# Interface mutations in a minibinder against a DJ-1 family protein

The target is a DJ-1 family protein from Bacillota.

Target sequence: MAKVAVLMADGFEEVEALGVVDILRRAEVDVDTVSIKEEQVVISSRNIPVRADKTLTDMDYYDMIVIPGGAGAWTLRDDDRIISLIKKYDHEERYIAAICAGPMALGKAGVITNKKVTSYPGEEIESYLKAGKYVEEEVVVDGHIITSRGPATAFAFAYKLLDVLGIDSSSLKHGMLYDLYR

Starting binder sequence: RVQLVSKTEAPVIVDGKPAILTTKIYKDVREDNLLVVFITFTLKFDDGSVRHKDEMGRFELTDEERELRLQ

Predicted starting complex, target first:
């Protein structure tokens, strides 16, 4: 059974983070929300307090880590433990997924050299991705690196994460009305 | 740069069942005299079942420790 960590810092984008949690848990993936703070309560970009399942010091083994956007992405980018964690996952070829501003941390960790990547558009965010092959696609998979663009792509991103984990998402897409207006 | 610095395997008994314990230790020497260490434990039982555990530690090194522990 695949196990996934969704990393959370204050200012995390709740649609991106919790949309991934919701869709993956509907598919019965074992998902932990992981606060990078000393405490489990993390405040979202829109001031919603969320109690994470774990803190970083209590992390488990995961097949995939997920890095949401929002103001929290700058905090994740600047946390040496998160950068080292990304490097370890890359070394072990475990999955690393990032959305919106989250891909900045992948760039800073140096794990995207010559890989196709995307992000939220913007000069600062894109400047972290210059070592990669930047594309403007909804969701990008290149090896064990998965990237996406923002809150409106969060569902497509989450379904792609299921595909990468070898889990068929077609029933879930139908039941969640994903294709109704696409 | 994250570096694998140790990989060991040893037979163990867990609740009366034989298993192989693999321990992998990684280090990442960060700027500002910071060291991040990861340990991955893997238990593989004869029936093919596998259990994993990750641990992480963060240390601020003295200048002397940095000279001895790097490279």
């Amino acid at each position: 059974m695949a196990k996934v960590a969704v990393l959370m810092a204050d200012g995390f984008e709740e649609v991106e983070a919790l949309g991934v949690v919701d869709i993956l848990r509907r598919a019965e993936v074992d998902v932990d929300t992981v606060s990078i703070k000393e405490e489990q309560v993390v405040i979202s970009s829109r001031n919603i307090p969320v109690r994470a399942d774990k803190t970083l010091t209590d992390m488990d083994y995961y097949d995939m880590i997920v890095i949401p956007g929002g103001a929290g992405a700058w905090t994740l980018r600047d946390d040496d433990r998160i950068i080292s964690l990304i490097k370890k996952y890359d070394h072990e070829e475990r999955y690393i997924a990032a959305i919106c501003a989250g891909p900045m941390a992948l760039g800073k960790a140096g794990v995207i050299t010559n890989k196709k990547v995307t992000s939220y558009p913007g000069e600062e965010i894109e400047s972290y991705l210059k070592a990669g092959k930047y594309v403007e696609e909804e969701v990008v998979v290149d090896g064990h690196i998965i990237t996406s663009r923002g809150p409106a792509t969060a569902f497509a991103f989450a379904y792609k994460l299921l595909d990468v984990l070898g889990i068929d998402s077609s029933s879930l897409k139908h039941g969640m009305l994903y294709d109704l207006y696409r | 740069r994250v570096q694998l610095v140790s990989k060991t395997e040893a037979p163990v008994i867990v609740d009366g069942k034989p298993a192989i314990l693999t321990t992998k230790i990684y280090k990442d020497v960060r700027e500002d005299n910071l060291l991040v260490v990861f340990i991955t434990f893997t238990l593989k039982f004869d029936d093919g079942s596998v259990r994993h555990k990750d641990e992480m530690g963060r240390f601020e090194l003295t200048d002397e420790e940095r000279e001895l522990r790097l490279q």

Every structure and effect reported here comes from computational prediction rather than measurement.

## 1. Valine 2 to glutamate, arginine 30 to lysine

In the starting binder, the first parent, Val2 rests against target Lys87 and Lys88, while Arg30 contacts target Asp80 and Ile83. The modeled complex suggests that these mutations loosen binding. The variant cannot be placed reliably on the target, so neither mutation can be singled out.

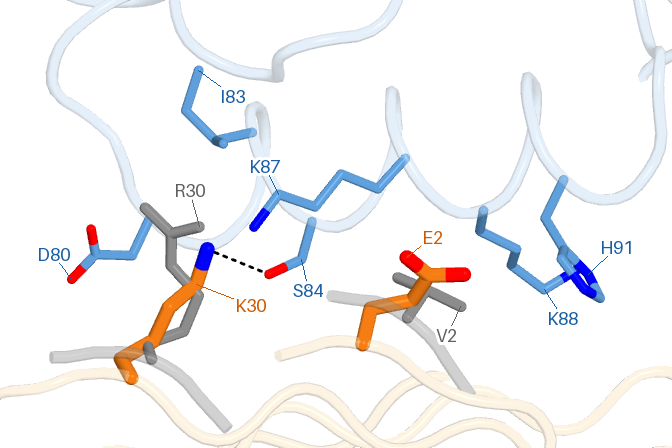
Valine 2 to glutamate and arginine 30 to lysine, with old side chains gray, new ones orange, and target residues, including Asp80, Lys87 and Lys88, blue. In every panel, a dashed line is a polar contact in that particular model; the text goes by what most predictions agree on, which may be fewer bonds.

## 2. Tyrosine 26 to arginine, leucine 34 to threonine

Tyr26, on the binder's second strand, lies against target Lys88, His91 and Glu92, hydrogen bonding to the last; Leu34, on the third, touches target Asp80. Against the parent, this variant is predicted to be a poorer binder. Its position is uncertain, but arginine may substitute badly for an aromatic ring beside a lysine.

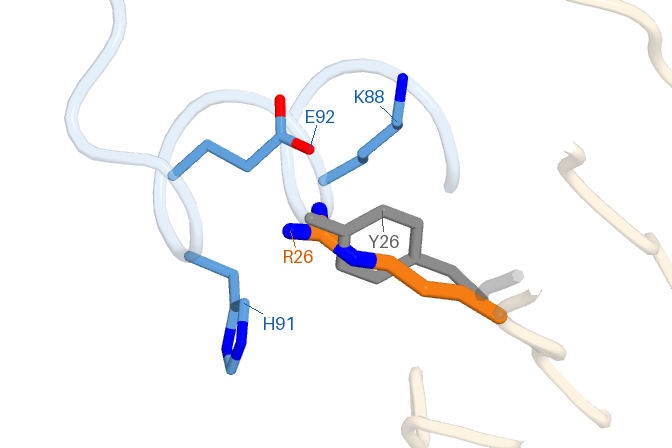
Tyrosine 26 to arginine, superimposed on the parent's pose, with target Lys88, His91 and Glu92.

## 3. Aspartate 28 to glutamate

Asp28, on the binder's second strand, forms a hydrogen bond with target Ser84 and a salt bridge with target Lys87. The prediction here is a probable loss in affinity. No dependable binding geometry emerges. Because glutamate keeps the charge and adds only a methylene group, side-chain length appears to matter.

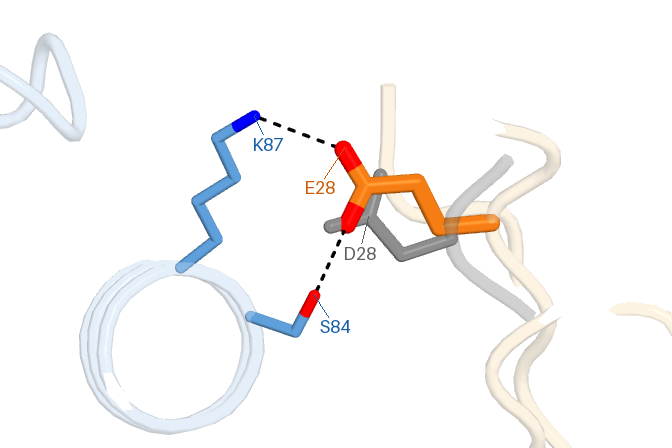
Aspartate 28 to glutamate beside target Ser84 and Lys87.

## 4. Tyrosine 26 to lysine, leucine 34 to arginine

Positive charges replace the binder's ring at target Lys88, His91 and Glu92 and its leucine at target Asp80. After these mutations, the binder is expected to show lower affinity than the parent. The complex is unresolved, but nearby acidic residues seem insufficient to make basic side chains good replacements for this pair.

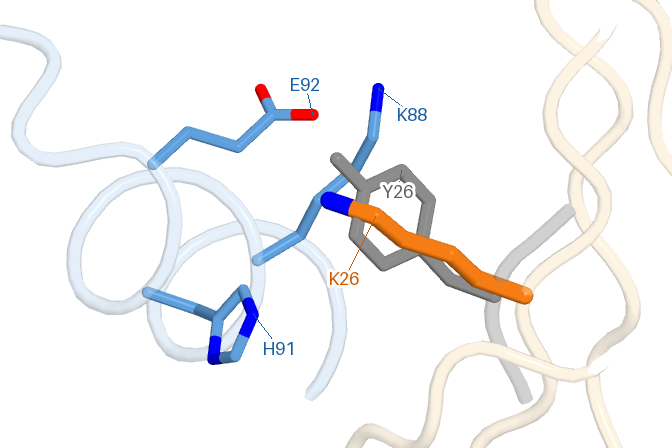
Tyrosine 26 to lysine, overlaid on the parent's pose, with target Lys88, His91 and Glu92.

## 5. Phenylalanine 38 to valine, aspartate 54 to alanine

Phe38, on the binder's third strand, covers target Ser84, Leu85 and Lys88. Asp54, on the fourth, touches target Tyr61 and forms salt bridges with target Lys88 and Arg94. Were the binder to take on both mutations, the predicted result would be weaker binding. No arrangement is well supported; lost aromatic packing, lost charge pairing or both could be responsible.

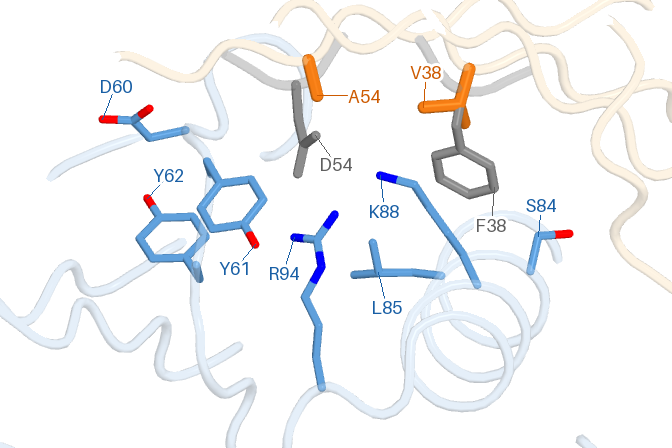
Phenylalanine 38 to valine and aspartate 54 to alanine, placed on the parent's pose near target Tyr61, Leu85, Lys88 and Arg94.

## 6. Valine 2 to leucine

Val2 sits in a loop at the binder's amino terminus, against target Lys87 and Lys88. The modeled complex suggests that leucine tightens binding greatly. Leu2 keeps both contacts and also reaches target His91, so a longer nonpolar side chain probably covers this helical surface better. Elsewhere, binder Asp54 gains packing and a backbone hydrogen bond with target Asp60, while binder Thr40 loses contact with target Tyr61. This variant becomes the parent.

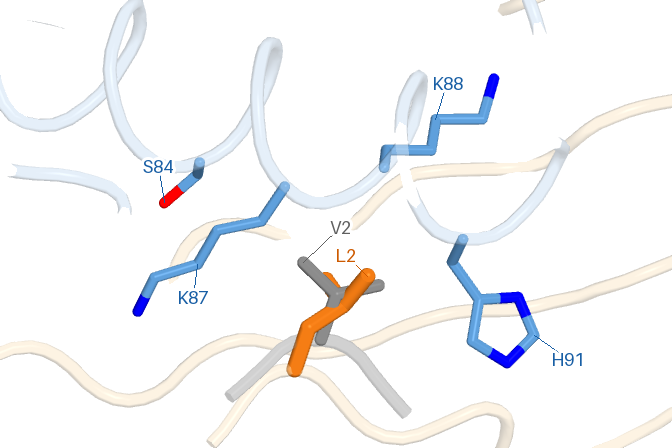
Valine 2 to leucine with target Ser84, Lys87, Lys88 and His91.

## 7. Aspartate 28 to tryptophan, aspartate 54 to methionine

Binder Asp28 pairs with target Lys87, and binder Asp54 with target Lys88 and Arg94. Against the parent, the mutations are predicted to leave a far poorer binder. Its placement is unreliable, plausibly because neither new side chain can replace those salt bridges.

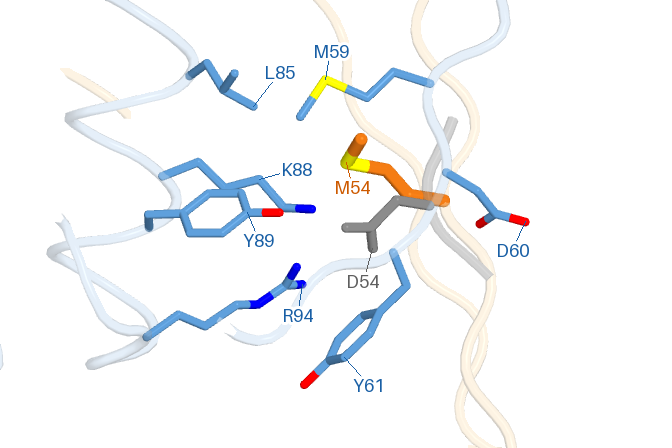
Aspartate 54 to methionine, superimposed on the parent's pose, near target Asp60, Tyr61, Lys88 and Arg94.

## 8. Aspartate 32 to asparagine, arginine 58 to serine

Asp32, in a binder loop, has no consistent target contact; Arg58, on the fourth strand, lies against target Arg81. The computed outcome is a probable gain in affinity. Asn32 hydrogen bonds to target Asp80, and Ser58 still touches Arg81. Binder Lys24 gains a salt bridge with target Glu92, although binder Leu34 loses contact with Asp80. Each mutation removes a charge near a like charge on the target, so either could help. Both are carried forward.

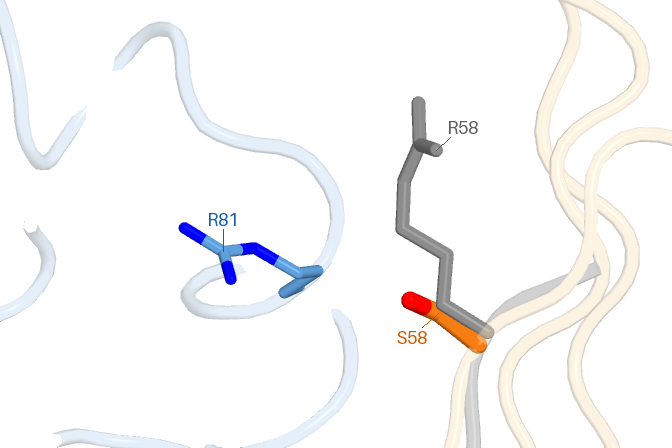
Arginine 58 to serine beside target Arg81.

## 9. Leucine 2 to glutamate, aspartate 28 to glutamine

Binder Leu2 covers target Lys87, Lys88 and His91, and binder Asp28 engages target Ser84 and Lys87. After these mutations, affinity is expected to fall far below the parent's. The new contacts cannot be assigned, but the variant presumably gives up both nonpolar packing and a well-placed charge.

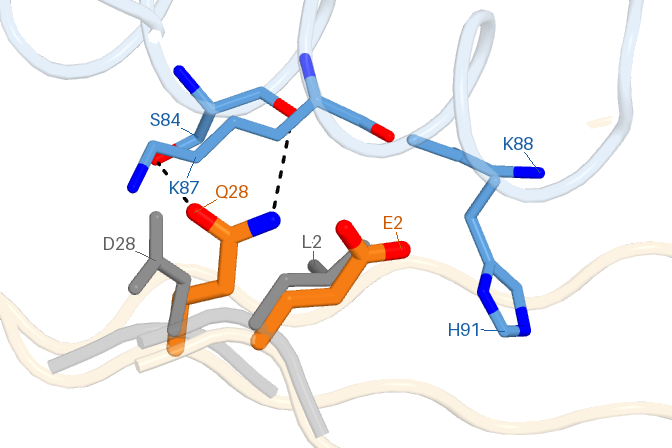
Leucine 2 to glutamate and aspartate 28 to glutamine with target Ser84, Lys87, Lys88 and His91.

## 10. Aspartate 28 to histidine, lysine 53 to asparagine

Binder Asp28 bonds with target Ser84 and Lys87, whereas Lys53, on the binder's fourth strand, only grazes target Asp60 and Tyr61. Were the binder to adopt both mutations, a large loss of binding would be predicted. The docking is uncertain. Losing Asp28 is the likelier cause, given variant 3, though the effects are not separated.

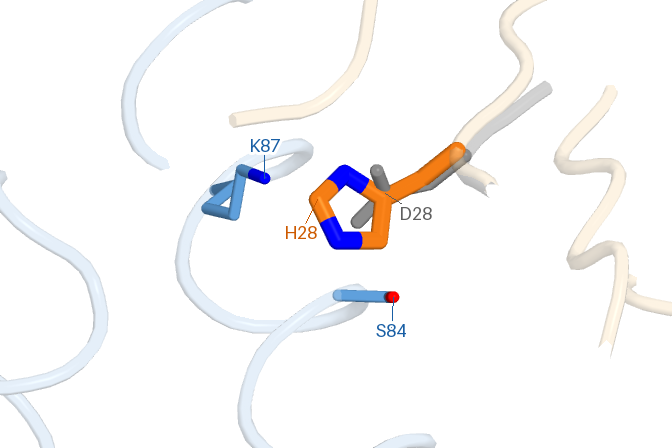
Aspartate 28 to histidine, overlaid on the parent's pose, with target Ser84 and Lys87.

## 11. Arginine 30 to serine, arginine 69 to valine

Arg30, on the parent's second strand, touches target Ile83 and forms a salt bridge with target Asp80, but lies near the positive target Lys87. Arg69, in the binder's helix, makes no lasting target contact. The modeled complex suggests that the pair tightens binding. Ser30 hydrogen bonds to Asp80, binder Leu34 regains its contact there, and Val69 stays off the interface. Serine may relieve a repulsion that the lysine of variant 1 would retain, although a contribution from Val69 cannot be excluded. This variant becomes the parent.

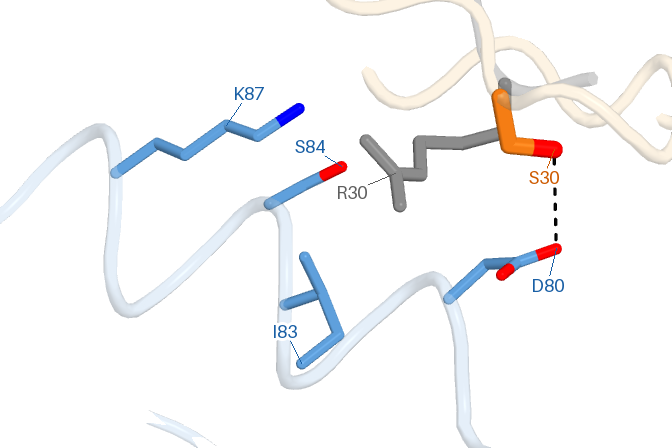
Arginine 30 to serine with target Asp80, Ile83, Ser84 and Lys87.

## 12. Leucine 2 to glutamine

Binder Leu2 lies across target Lys87, Lys88 and His91. Against the parent, glutamine is predicted to make a much poorer binder. Gln2 touches both lysines and hydrogen bonds to the Lys88 backbone, but loses His91. Also lost are binder Tyr26's hydrogen bond to His91 and the salt bridges from binder Lys24 and Lys53 to target Glu92 and Asp60, respectively. The new polar bond apparently cannot compensate for leucine's nonpolar fit.

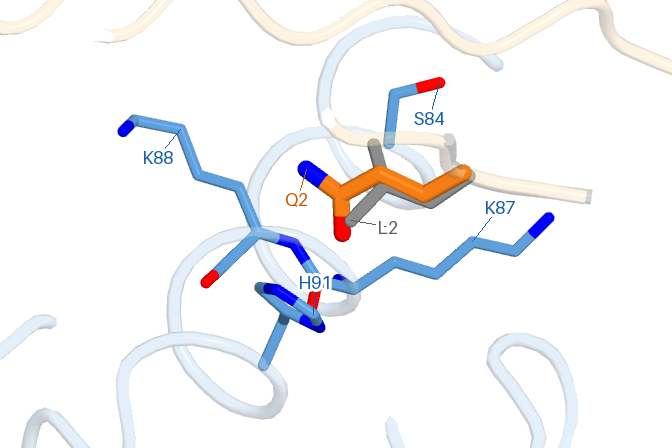
Leucine 2 to glutamine beside target Lys87, Lys88 and His91.

## 13. Leucine 2 to lysine, aspartate 28 to alanine

Both original binder residues engage the target helix around Lys87. The prediction points to a large loss in affinity. Lys2 finds no stable partner, perhaps repelled by the target's lysines, and Ala28 only brushes target Ser84. Binder Gln3, Val5 and Val36 pick up contacts with target Lys87, His91 and Arg81, respectively, but the salt bridges of binder Lys24 and Lys53 disappear, suggesting a shifted, less complementary interface.

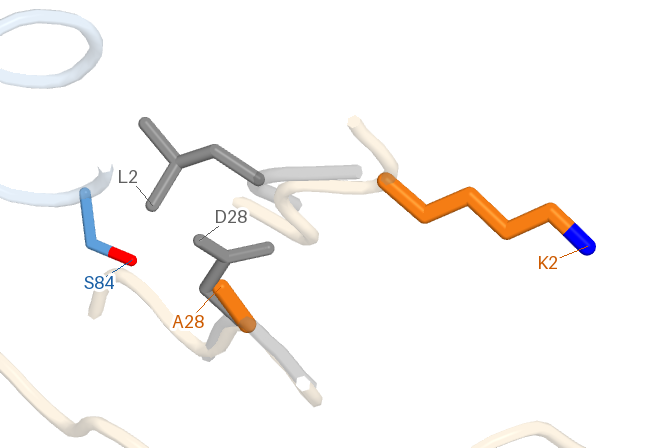
Leucine 2 to lysine and aspartate 28 to alanine with target Ser84, the parent superimposed on the variant's pose.

## 14. Asparagine 32 to leucine, lysine 53 to alanine

In the parent, Asn32 hydrogen bonds to target Asp80 and Lys53 pairs with target Asp60. After these mutations, the binder is expected to lose affinity. Leu32 scarcely reaches Asp80, Ala53 only skims target Tyr61, and binder Leu34 loses its Asp80 contact. The likely reason is that neither new side chain can bond with a carboxylate.

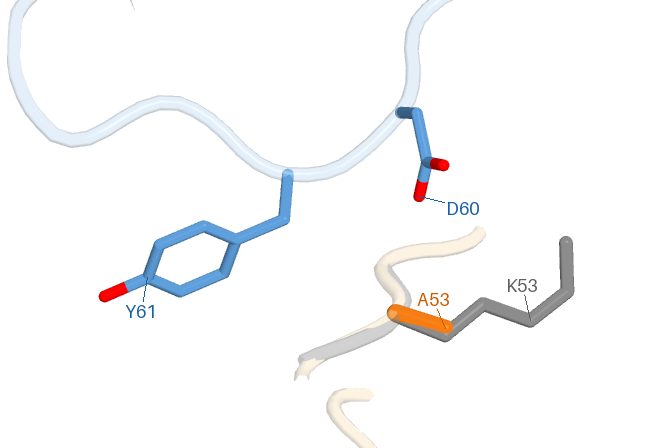
Lysine 53 to alanine near target Asp60 and Tyr61.

## 15. Aspartate 28 to proline, phenylalanine 38 to aspartate

Binder Asp28 holds target Ser84 and Lys87, while binder Phe38 rests on target Ser84, Leu85 and Lys88. Were the binder to take on both mutations, predicted binding would be far weaker. No trustworthy complex results. Proline may distort the strand, and aspartate would put a charge where a ring met leucine.

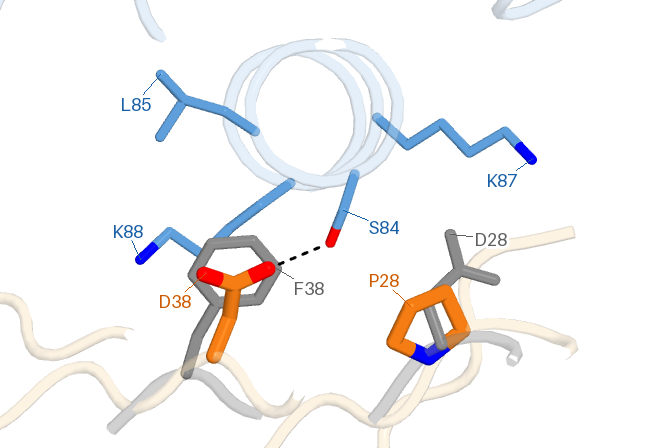
Aspartate 28 to proline and phenylalanine 38 to aspartate with target Ser84, Leu85, Lys87 and Lys88.

## The final design and what the predictions favor

Variant 11 is the best design, with a confidently modeled interface and predicted binding far stronger than that of the starting binder. It differs from the start at Leu2, Ser30, Asn32, Ser58 and Val69.

Final binder sequence: RLQLVSKTEAPVIVDGKPAILTTKIYKDVSENNLLVVFITFTLKFDDGSVRHKDEMGSFELTDEERELVLQ

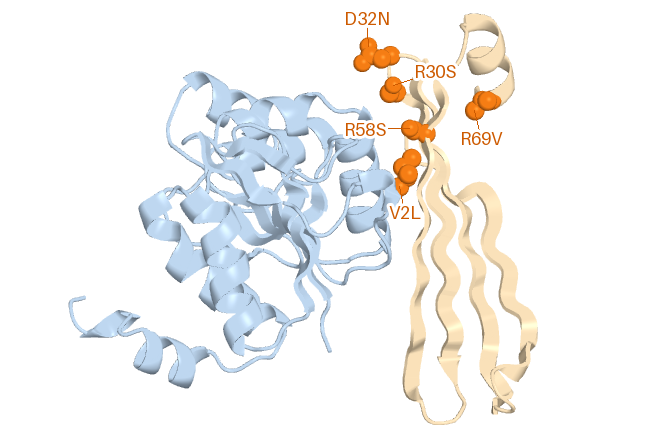
The final complex, with the target pale blue, the binder pale orange and side chains that differ from the start as orange spheres.

The predictions favor a binder whose strands cover the target's helical surface from Asp80 to Glu92 and reach the loop at Asp60 and Tyr61. The clearest preferences, each supported by single mutations, are for nonpolar leucine at binder position 2 and short, acidic aspartate at position 28.

Paired mutations give less specific support to the binder's aromatic Tyr26 and Phe38 against the helix, acidic Asp54 facing target Lys88 and Arg94, and basic Lys53 facing target Asp60. Near target Asp80 and Arg81, they favor neutral polar side chains at binder positions 30, 32 and 58, with Leu34 retained.

The predictions argue against polar or charged residues at binder position 2, lengthening or neutralizing Asp28, removing the aromatic rings, and setting like charges opposite each other across the interface.